# Editing a nanobody against cytochrome c oxidase assembly factor 6

Our target is cytochrome c oxidase assembly factor 6, from Dothideomycetes: MGWLPAWGSTSEPERPSSTSDTANSDDYRPPGRQTRARCWDSRDVFNECLNRNNILDAIKDKDAADKACRKESDLFEKNCASSWVTYFKQRRVAEYEKEQMLKKQEAQTLASR

Our starting nanobody, numbered sequentially along the chain like the target: QVQLVESGGGSVQAGGSLRLSCAASGNTDSIYAMGWFRQAPGKEREGVAALIKTIGLPYYADSVKGRFTVSLDNAKNTVYLQMNSLKPEDTALYYCAANVKRKVLGLLRVGLYDYWGQGTQVTVSA

Here is the predicted structure of the unmutated complex.
Amino acid sequence: MGWLPAWGSTSEPERPSSTSDTANSDDYRPPGRQTRARCWDSRDVFNECLNRNNILDAIKDKDAADKACRKESDLFEKNCASSWVTYFKQRRVAEYEKEQMLKKQEAQTLASR
Amino acid sequence: QVQLVESGGGSVQAGGSLRLSCAASGNTDSIYAMGWFRQAPGKEREGVAALIKTIGLPYYADSVKGRFTVSLDNAKNTVYLQMNSLKPEDTALYYCAANVKRKVLGLLRVGLYDYWGQGTQVTVSA
């Protein structure tokens, strides 16, 4: 790799220490503002690609997600620590299931009136 | 506040190329995405291309994929639209726009954009 994109060319903010093998809070440094923005922006782009392709669970359906959304997945993994990537994929499913439960609740309430 | 200034429009024969520029000034740190839109006479303004500033990810309308390229120079706060293989159907007034709403869905939709340039004319003759 001979050349980096201009928008990331200054010294990178410290990476999150959550890459694989430690959860020691004394070593944890929150990502800088620009690094966090890249992580969150790449997450949102990946999730929108999943929406377009009717994929809810990118962990369970990893092969489909990688096939349909490869570029977005690569950006997401590049810009976020792996533990955050896993967390956001899990959270997407949990939030969808919560929304479905609330819709059933509202429909049952309306039907009982 | 964000100000946008387009340049690079003109007349060209079909098959030709043009490069549009859009310089952003003011509160440019608030910009989430920059987009190019176009409006032909009697038609609605339509999205052409957009780019998410932090990650450099481009989006294109199907009608321009493979022919147009959007890019960003962060040092100059300038977004470019390289237009190749131009067709008479590409004739329009081209606008630069900036999105500060931080929404991914609808990046080619007019309503997502808060700030607009004055436009630059592109005319493609047969």
């Amino acid at each position: 790799m001979g050349w980096l994109p201009a928008w990331g060319s200054t010294s990178e903010p410290e990476r999150p220490s959550s890459t694989s093998d430690t959860a020691n809070s004394d070593d944890y440094r929150p990502p800088g503002r620009q690094t966090r923005a890249r992580c969150w922006d790449s997450r949102d782009v990946f999730n929108e690609c999943l929406n377009r392709n009717n994929i809810l669970d990118a962990i369970k359906d990893k092969d489909a997600a990688d096939k349909a959304c490869r570029k977005e997945s690569d950006l997401f993994e590049k810009n976020c620590a792996s533990s955050w990537v896993t967390y956001f994929k899990q959270r997407r499913v949990a939030e969808y299931e919560k929304e479905q439960m609330l819709k059933k609740q509202e429909a049952q309430t309306l039907a009982s009136r | 506040q964000v100000q946008l200034v387009e340049s690079g429009g003109g007349s060209v024969q079909a098959g030709g190329s043009l490069r549009l520029s859009c310089a952003a000034s003011g509160n440019t740190d608030s910009i989430y995405a920059m987009g190019w839109f176009r409006q032909a006479p009697g038609k609605e303004r339509e999205g052409v291309a957009a780019l998410i500033k932090t990650i450099g990810l481009p989006y294109y309308a199907d009608s321009v994929k493979g022919r147009f390229t959007v890019s960003l120079d962060n040092a100059k706060n300038t977004v470019y639209l390289q237009m190749n293989s131009l067709k008479p159907e590409d004739t329009a007034l081209y606008y630069c726009a900036a999105n500060v709403k931080r929404k991914v869905l609808g990046l080619l939709r007019v309503g997502l954009y808060d700030y607009w340039g004055q436009g630059t004319q592109v005319t493609v003759s047969a």

Every structure and binding outcome here comes from computation, and none is measured.

## Thr54→Ser

We begin in the binder's CDR2, where Thr54 rests against the target's Arg38 and hydrogen-bonds to its Asp41. If Thr54→Ser is introduced, predicted binding improves, so this variant becomes our incumbent, the design to beat.

Serine keeps both interactions. Perhaps the hydroxyl settles more easily without threonine's methyl group, though the contacts themselves show no difference.

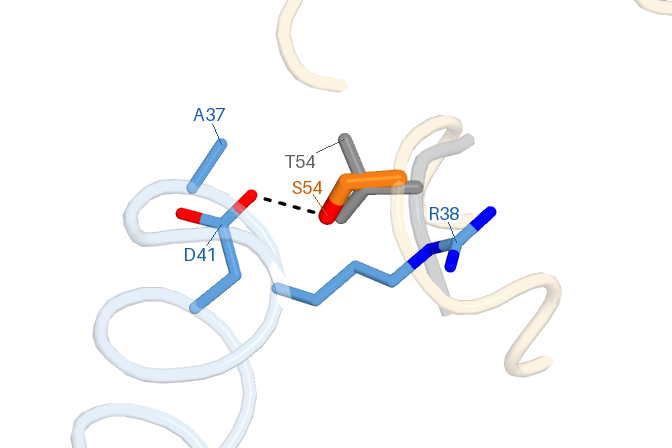
Thr54→Ser beside the target's Ala37, Arg38 and Asp41, with the old side chain gray, the new one orange and target residues blue. Each close-up shows one of several predicted models, with close polar atoms joined by dashes; the text follows the consensus of the predictions, so the two can differ.

## Leu105→Ala

Over in CDR3, Leu105 leans on the target's Glu48. What Leu105→Ala produces is essentially unaltered predicted binding, and the incumbent stays.

Alanine still reaches Glu48, so the rest of the leucine probably adds little.

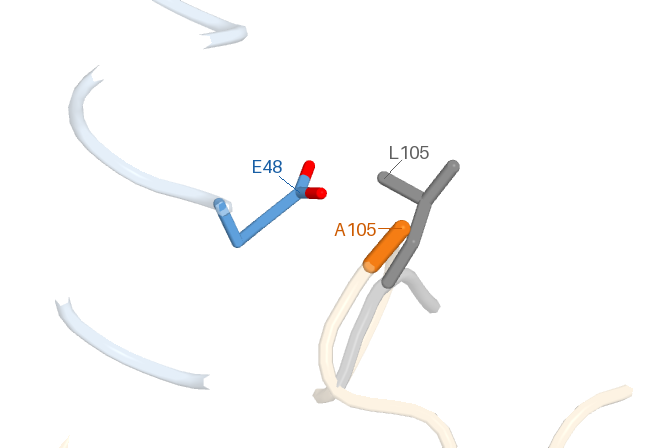
Leu105→Ala with the target's Glu48.

## Tyr32→Leu, Ile55→Thr and Leu57→Gly

Tyr32, in CDR1, lies against the target's Asp41. In CDR2, Ile55 covers target residues Arg38, Asp41 and Ser42, while Leu57 meets Val45, Lys71 and Leu75. The model says these edits together greatly weaken the interface, so we discard them.

No reliable docking arrangement emerges. Losing a ring and so much hydrophobic surface is a plausible cause, but we cannot apportion the blame.

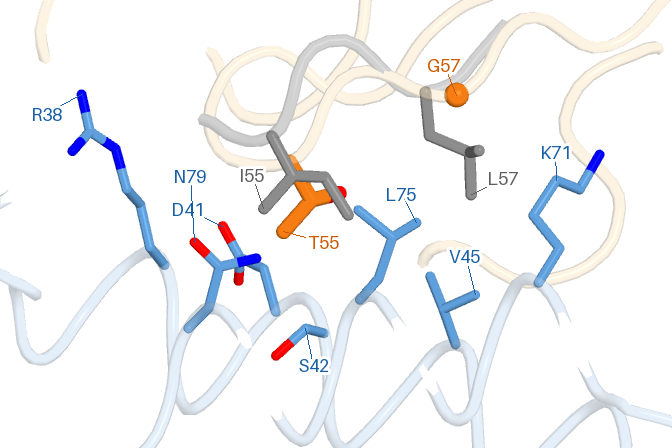
Ile55→Thr and Leu57→Gly laid onto the earlier pose, near target residues including Arg38, Asp41, Val45 and Leu75.

## Tyr32→Gln, Ser54→Tyr and Arg102→Glu

All these binder positions touch the target's Asp41: Tyr32 by packing, Ser54 by a hydrogen bond, and CDR3's Arg102 by a salt bridge. The edits yield a binder predicted to grip far less firmly than the incumbent, and we drop them.

The model cannot place this variant with confidence. Glutamate may repel the aspartate that arginine attracts, although either companion edit could also hurt.

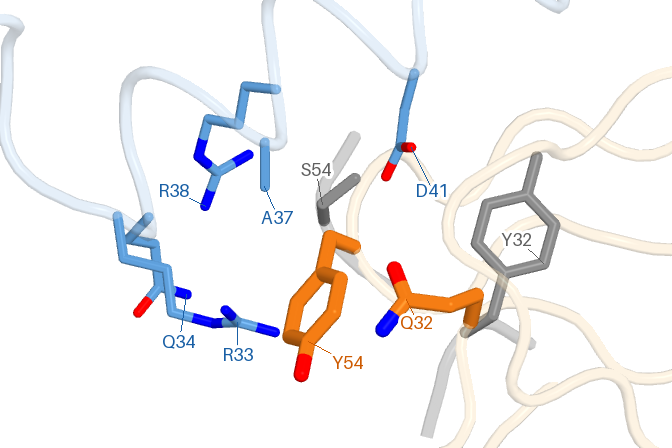
Ser54→Tyr and Tyr32→Gln with the target's Arg33, Gln34, Ala37, Arg38 and Asp41.

## Tyr32→Phe, Ile55→Val and Leu105→Met

Again we have Tyr32 on the target's Asp41, Ile55 across Arg38, Asp41 and Ser42, and Leu105 on Glu48. Should these edits be adopted, the target is expected to be held more weakly, so we keep the incumbent.

Phe32 and Met105 preserve their predecessors' contacts. Val55 keeps Arg38 but trades Asp41 and Ser42 for Leu75, and the binder's Ser54 picks up the target's Ala37. That shift makes the shorter valine a suspect, though it is not tested alone.

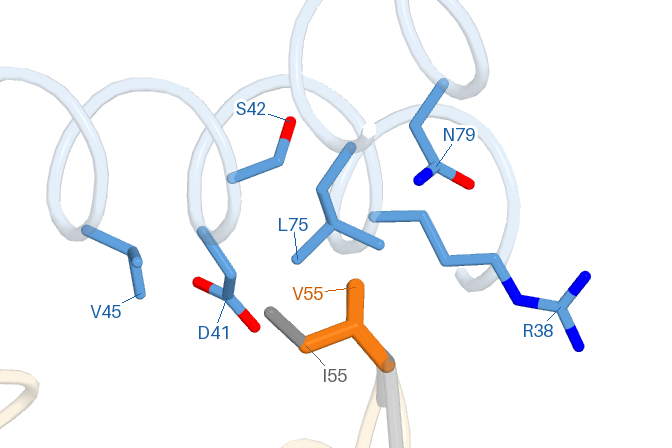
Ile55→Val among target residues including Arg38, Asp41, Ser42 and Leu75.

## Ser54→Ala, Leu57→Phe, Tyr59→Ile and Val104→Leu

Ser54 bonds to the target's Asp41, and Leu57 meets Val45, Lys71 and Leu75. Tyr59, also in CDR2, grazes Val45, while CDR3's Val104 sits against Asp44, Val45 and Glu48. If these edits are introduced, predicted binding stays about the same, and the incumbent remains.

Ala54 loses the hydrogen bond and only brushes Arg38 and Asp41, and Ile59 makes no lasting contact. Phe57 adds the target's Glu72 to leucine's partners, and Leu104 keeps valine's. Extra packing may offset the losses, or each change may simply be mild.

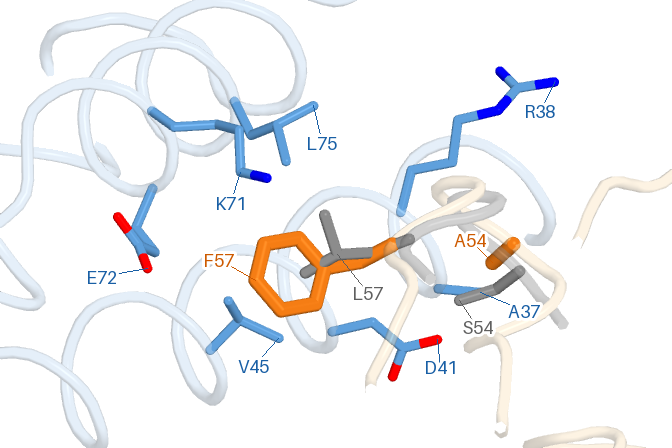
Leu57→Phe and Ser54→Ala with target residues including Arg38, Asp41, Val45, Glu72 and Leu75.

## Ser54→Gln

Now we change only Ser54, which sits against the target's Arg38 and bonds to Asp41. What Ser54→Gln produces is much weaker predicted binding, and serine stays.

There is no trustworthy complex to inspect. Glutamine can form hydrogen bonds too, so length is the likelier problem. A cramped site would also fit serine's edge over threonine and the apparent tolerance of alanine.

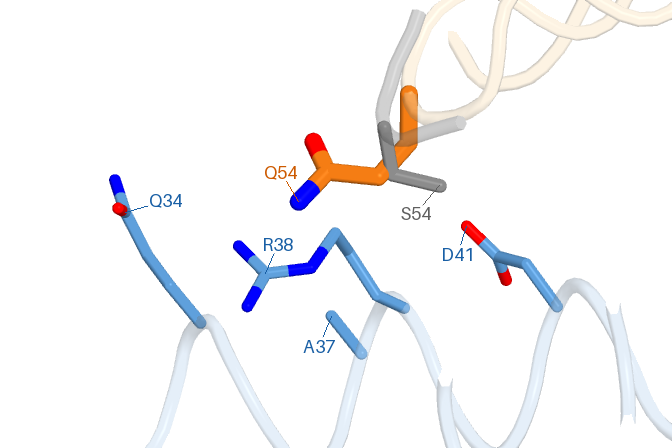
Ser54→Gln with the target's Gln34, Ala37, Arg38 and Asp41.

## Tyr32→Ser, Ile55→Val, Tyr59→Ala and Leu105→Val

Here Tyr32 and Ile55 flank the target's Asp41, Tyr59 skims Val45, and Leu105 touches Glu48. The model says this combination severely weakens the interface, so none of it goes forward.

The binding geometry becomes uncertain. Every edit shrinks a side chain, and since position 105 tolerates alanine, the other losses probably matter more.

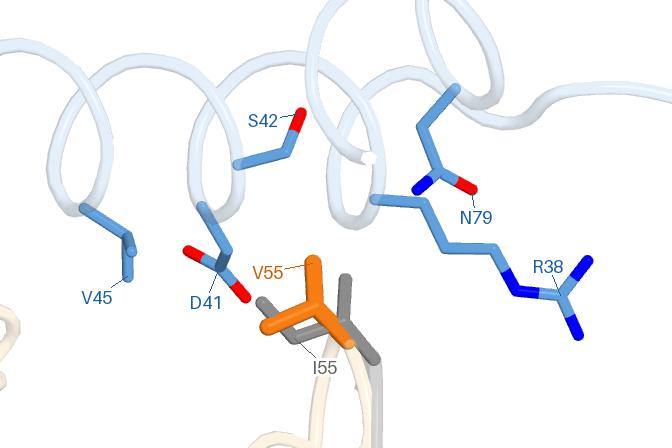
Ile55→Val laid onto the earlier pose, near target residues including Arg38, Asp41 and Ser42.

## Tyr32→Phe, Ala33→Thr and Leu105→Ala

Tyr32 contacts the target's Asp41, its CDR1 neighbor Ala33 has no regular partner on the target, and Leu105 contacts Glu48. These edits yield a binder predicted to grip more firmly than the incumbent, which it replaces.

Phe32 and Ala105 keep the old contacts, and Thr33 stays off the target. Elsewhere, Arg102 gains a salt bridge to the target's Asp44, Ile55 moves from Ser42 to Val45, and Leu57 lets go of Lys71. This reseating may explain the gain. Leu105→Ala is neutral alone, which hints at the CDR1 edits without separating them.

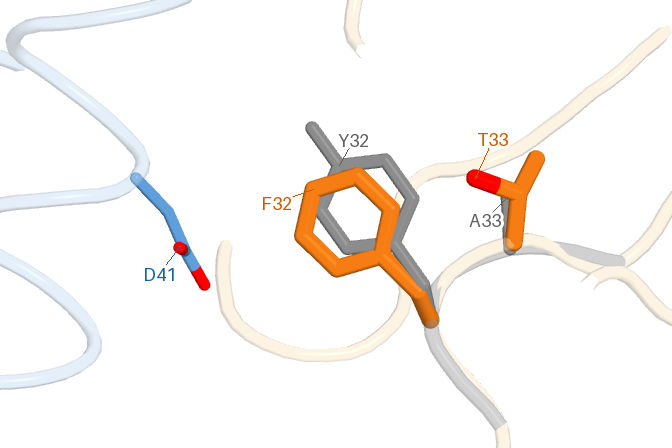
Tyr32→Phe and Ala33→Thr near the target's Asp41, with the old binder laid onto the new pose.

## Phe32→Gly, Ile55→Arg and Arg102→Asp

Phe32 lies on the target's Asp41, and Ile55 spans Arg38, Asp41 and Val45. Arg102 bridges Asp41 and Asp44 and hydrogen-bonds to the backbone of Trp40, despite the like charge of the target's Arg43 nearby. Should these edits be adopted, the predicted hold is far weaker, so we pass them over.

No convincing complex forms. We lose a ring and put like charges near both Arg38 and the aspartates, and any of that could be responsible.

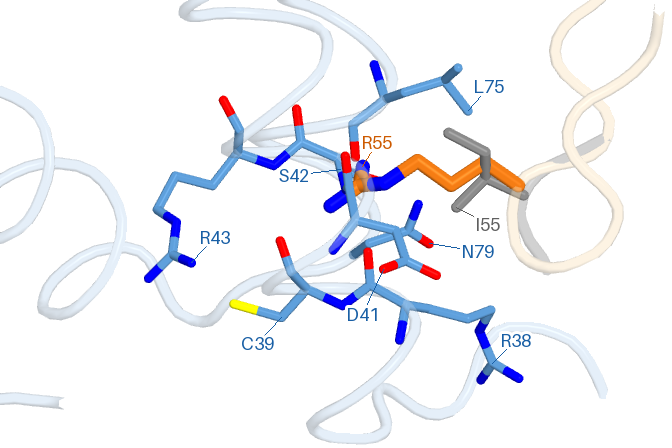
Ile55→Arg laid onto the earlier pose, among target residues including Arg38, Asp41, Ser42 and Leu75.

## Ile52→Leu

Ile52, in CDR2, makes only glancing contact with the target's Val45. If Ile52→Leu is introduced, predicted binding weakens, and we retain isoleucine.

Leucine brushes Asp41 and Val45, while the binder's Ile55 slips from Val45 back to Ser42. These side chains are isomers, so shape seems to matter, perhaps in positioning the loop.

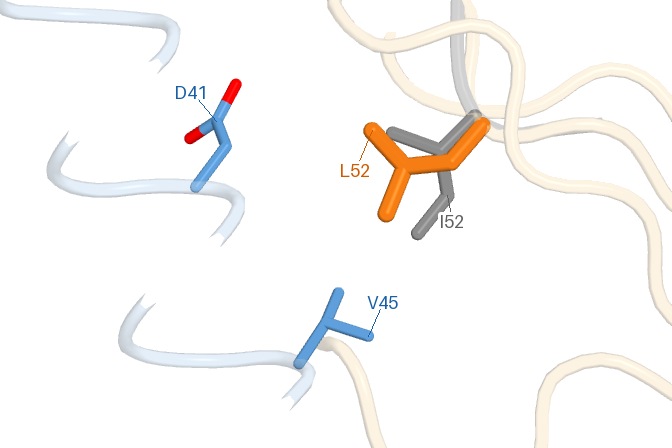
Ile52→Leu with the target's Asp41 and Val45.

## Met34→Phe, Pro58→Ala, Asn99→Thr and Lys103→Ile

Met34 is in CDR1, Pro58 in CDR2, and Asn99 and Lys103 in CDR3, and none consistently touches the target. What these edits produce is tighter predicted binding, giving us a new incumbent.

Ala58 just grazes the target's Lys71, and the others remain out of contact. The contacts do not explain the gain. The loops may be better supported, but no single edit earns the credit.

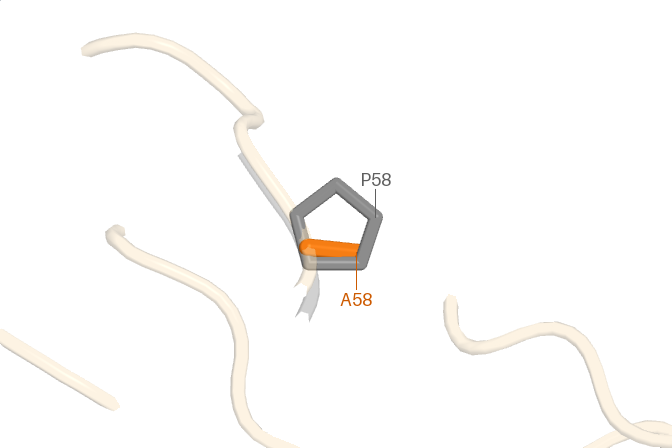
Pro58→Ala, with no target residue close enough to be drawn.

## Phe32→Val

We return to the binder's Phe32, whose ring rests on the target's Asp41. The model says Phe32→Val weakens the interface, so the ring stays.

Valine makes no steady contact. Ile55 again swaps Val45 for Ser42, and Arg102 moves away from Arg43 and loses its bridge to Asp44. The ring therefore seems to help seat the other loops as well.

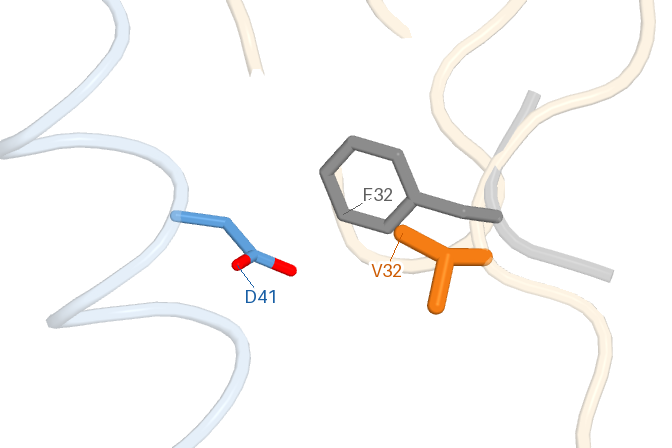
Phe32→Val with the target's Asp41.

## Ile52→Met, Ser54→Gly and Arg102→Pro

Ile52 skims the target's Val45, Ser54 bonds to Asp41, and Arg102 pairs with Asp41 and Asp44. These edits yield a binder predicted to grip much less firmly than the incumbent, and we set it aside.

Its placement is unreliable. Glycine and proline cannot supply those polar side-chain interactions and may reshape the loops, while methionine disturbs a position we know is sensitive.

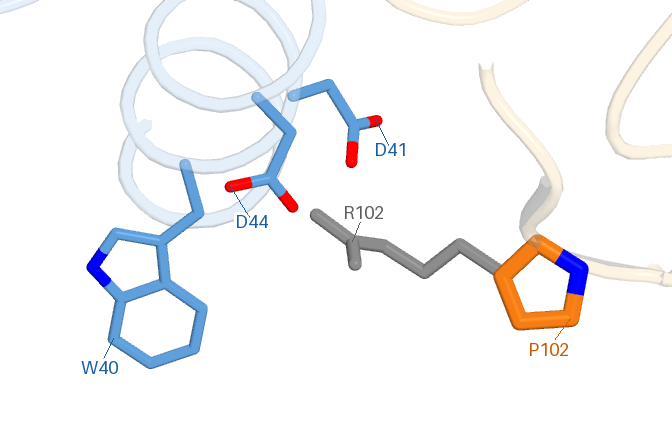
Arg102→Pro laid onto the earlier pose, with the target's Trp40, Asp41 and Asp44.

## Phe32→Leu

This edit gives Phe32, the ring on the target's Asp41, a larger aliphatic replacement than valine. Should Phe32→Leu be adopted, the target is expected to be held far more weakly, so we keep phenylalanine.

Leucine also fails to maintain contact, and Ile55 picks up the target's Ser42. Hydrophobicity alone seems no substitute for a flat ring, though the contacts do not tell us why leucine fares worse than valine.

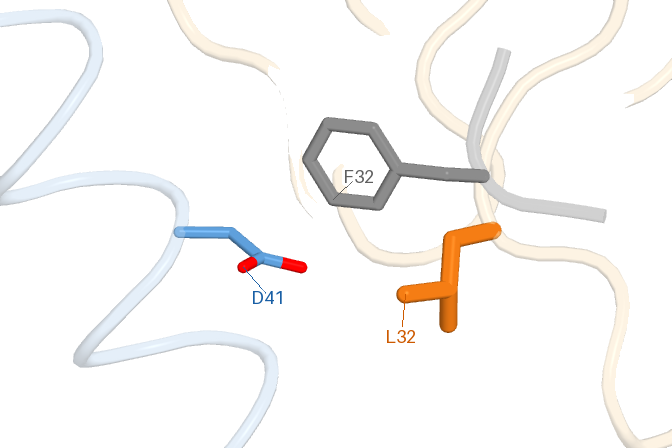
Phe32→Leu with the target's Asp41.

## Ile55→Arg, Leu57→Val and Val104→Ile

Ile55, Leu57 and Val104 all meet the target's Val45. Ile55 also touches Arg38 and Asp41, Leu57 touches Leu75, and Val104 touches Asp44 and Glu48. If these edits are introduced, predicted binding weakens sharply, and the incumbent stands.

The model finds no dependable arrangement. A long, charged arginine near the target's Arg38 is a reasonable suspect, but we only ever see it alongside other edits.

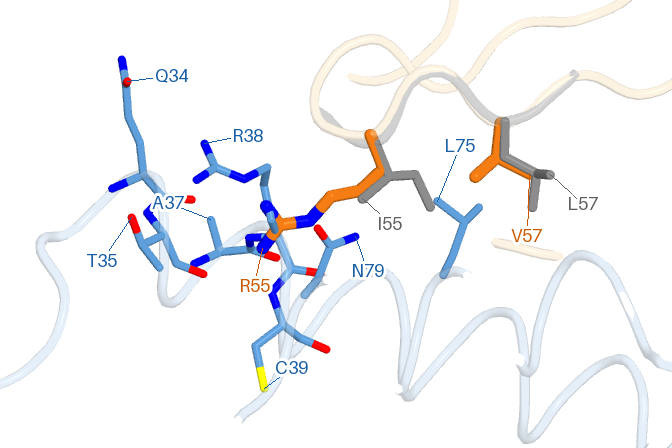
Ile55→Arg and Leu57→Val laid onto the earlier pose, near target residues including Arg38, Leu75 and Asn79.

## Ile52→Asn

Here we make Ile52 polar, at its light contact with the target's Val45. What Ile52→Asn produces is far weaker predicted binding, and we leave it behind.

No credible docking remains. Together with the leucine result, this suggests that isoleucine's shape and nonpolar character both support CDR2, more than its slight contact implies.

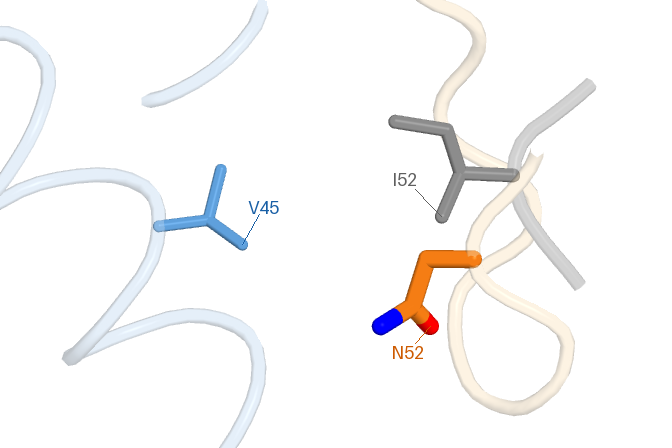
Ile52→Asn with the target's Val45.

## What this target wants from a binder

Our best design carries Tyr32→Phe, Ala33→Thr, Met34→Phe, Thr54→Ser, Pro58→Ala, Asn99→Thr, Lys103→Ile and Leu105→Ala. It is confidently modelled and predicted to bind far better than the start.

Its sequence is: QVQLVESGGGSVQAGGSLRLSCAASGNTDSIFTFGWFRQAPGKEREGVAALIKSIGLAYYADSVKGRFTVSLDNAKNTVYLQMNSLKPEDTALYYCAATVKRIVAGLLRVGLYDYWGQGTQVTVSA

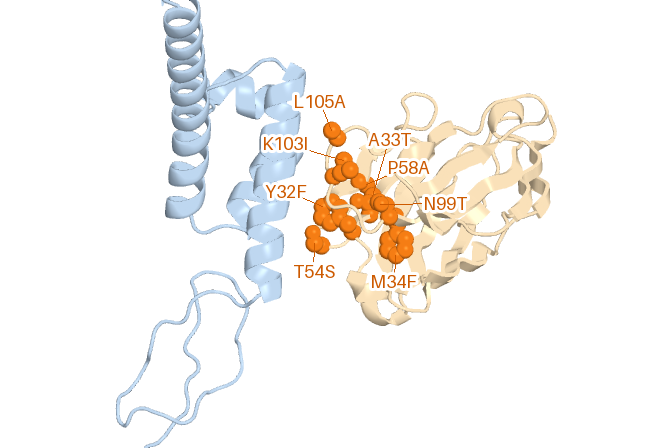
The whole final complex, with the target pale blue, the binder pale orange and side chains that differ from the start as orange spheres.

The predictions favor surrounding Asp41, on the target's helical surface, with an aromatic ring at binder position 32, a small side chain at 54, preferably a hydrogen-bonding serine, and arginine at 102, bridging to Asp44 as well. Arginine's case rests on its contacts and on combined edits.

Around the target's Val45, they favor hydrophobic side chains: isoleucine at binder positions 52 and 55, leucine or possibly phenylalanine at 57, and valine or possibly leucine at 104. Alanine suffices at 105, against Glu48. The binder's Tyr59 ends up hydrogen-bonded to the target's Glu72, though its importance is not isolated. Positions with little or no contact are worth exploring too.

The predictions argue against valine or leucine at 32, a long side chain at 54, and leucine or asparagine at 52. Less directly, they warn against shrinking or charging position 55, cutting back 57, and giving up the positive charge at 102.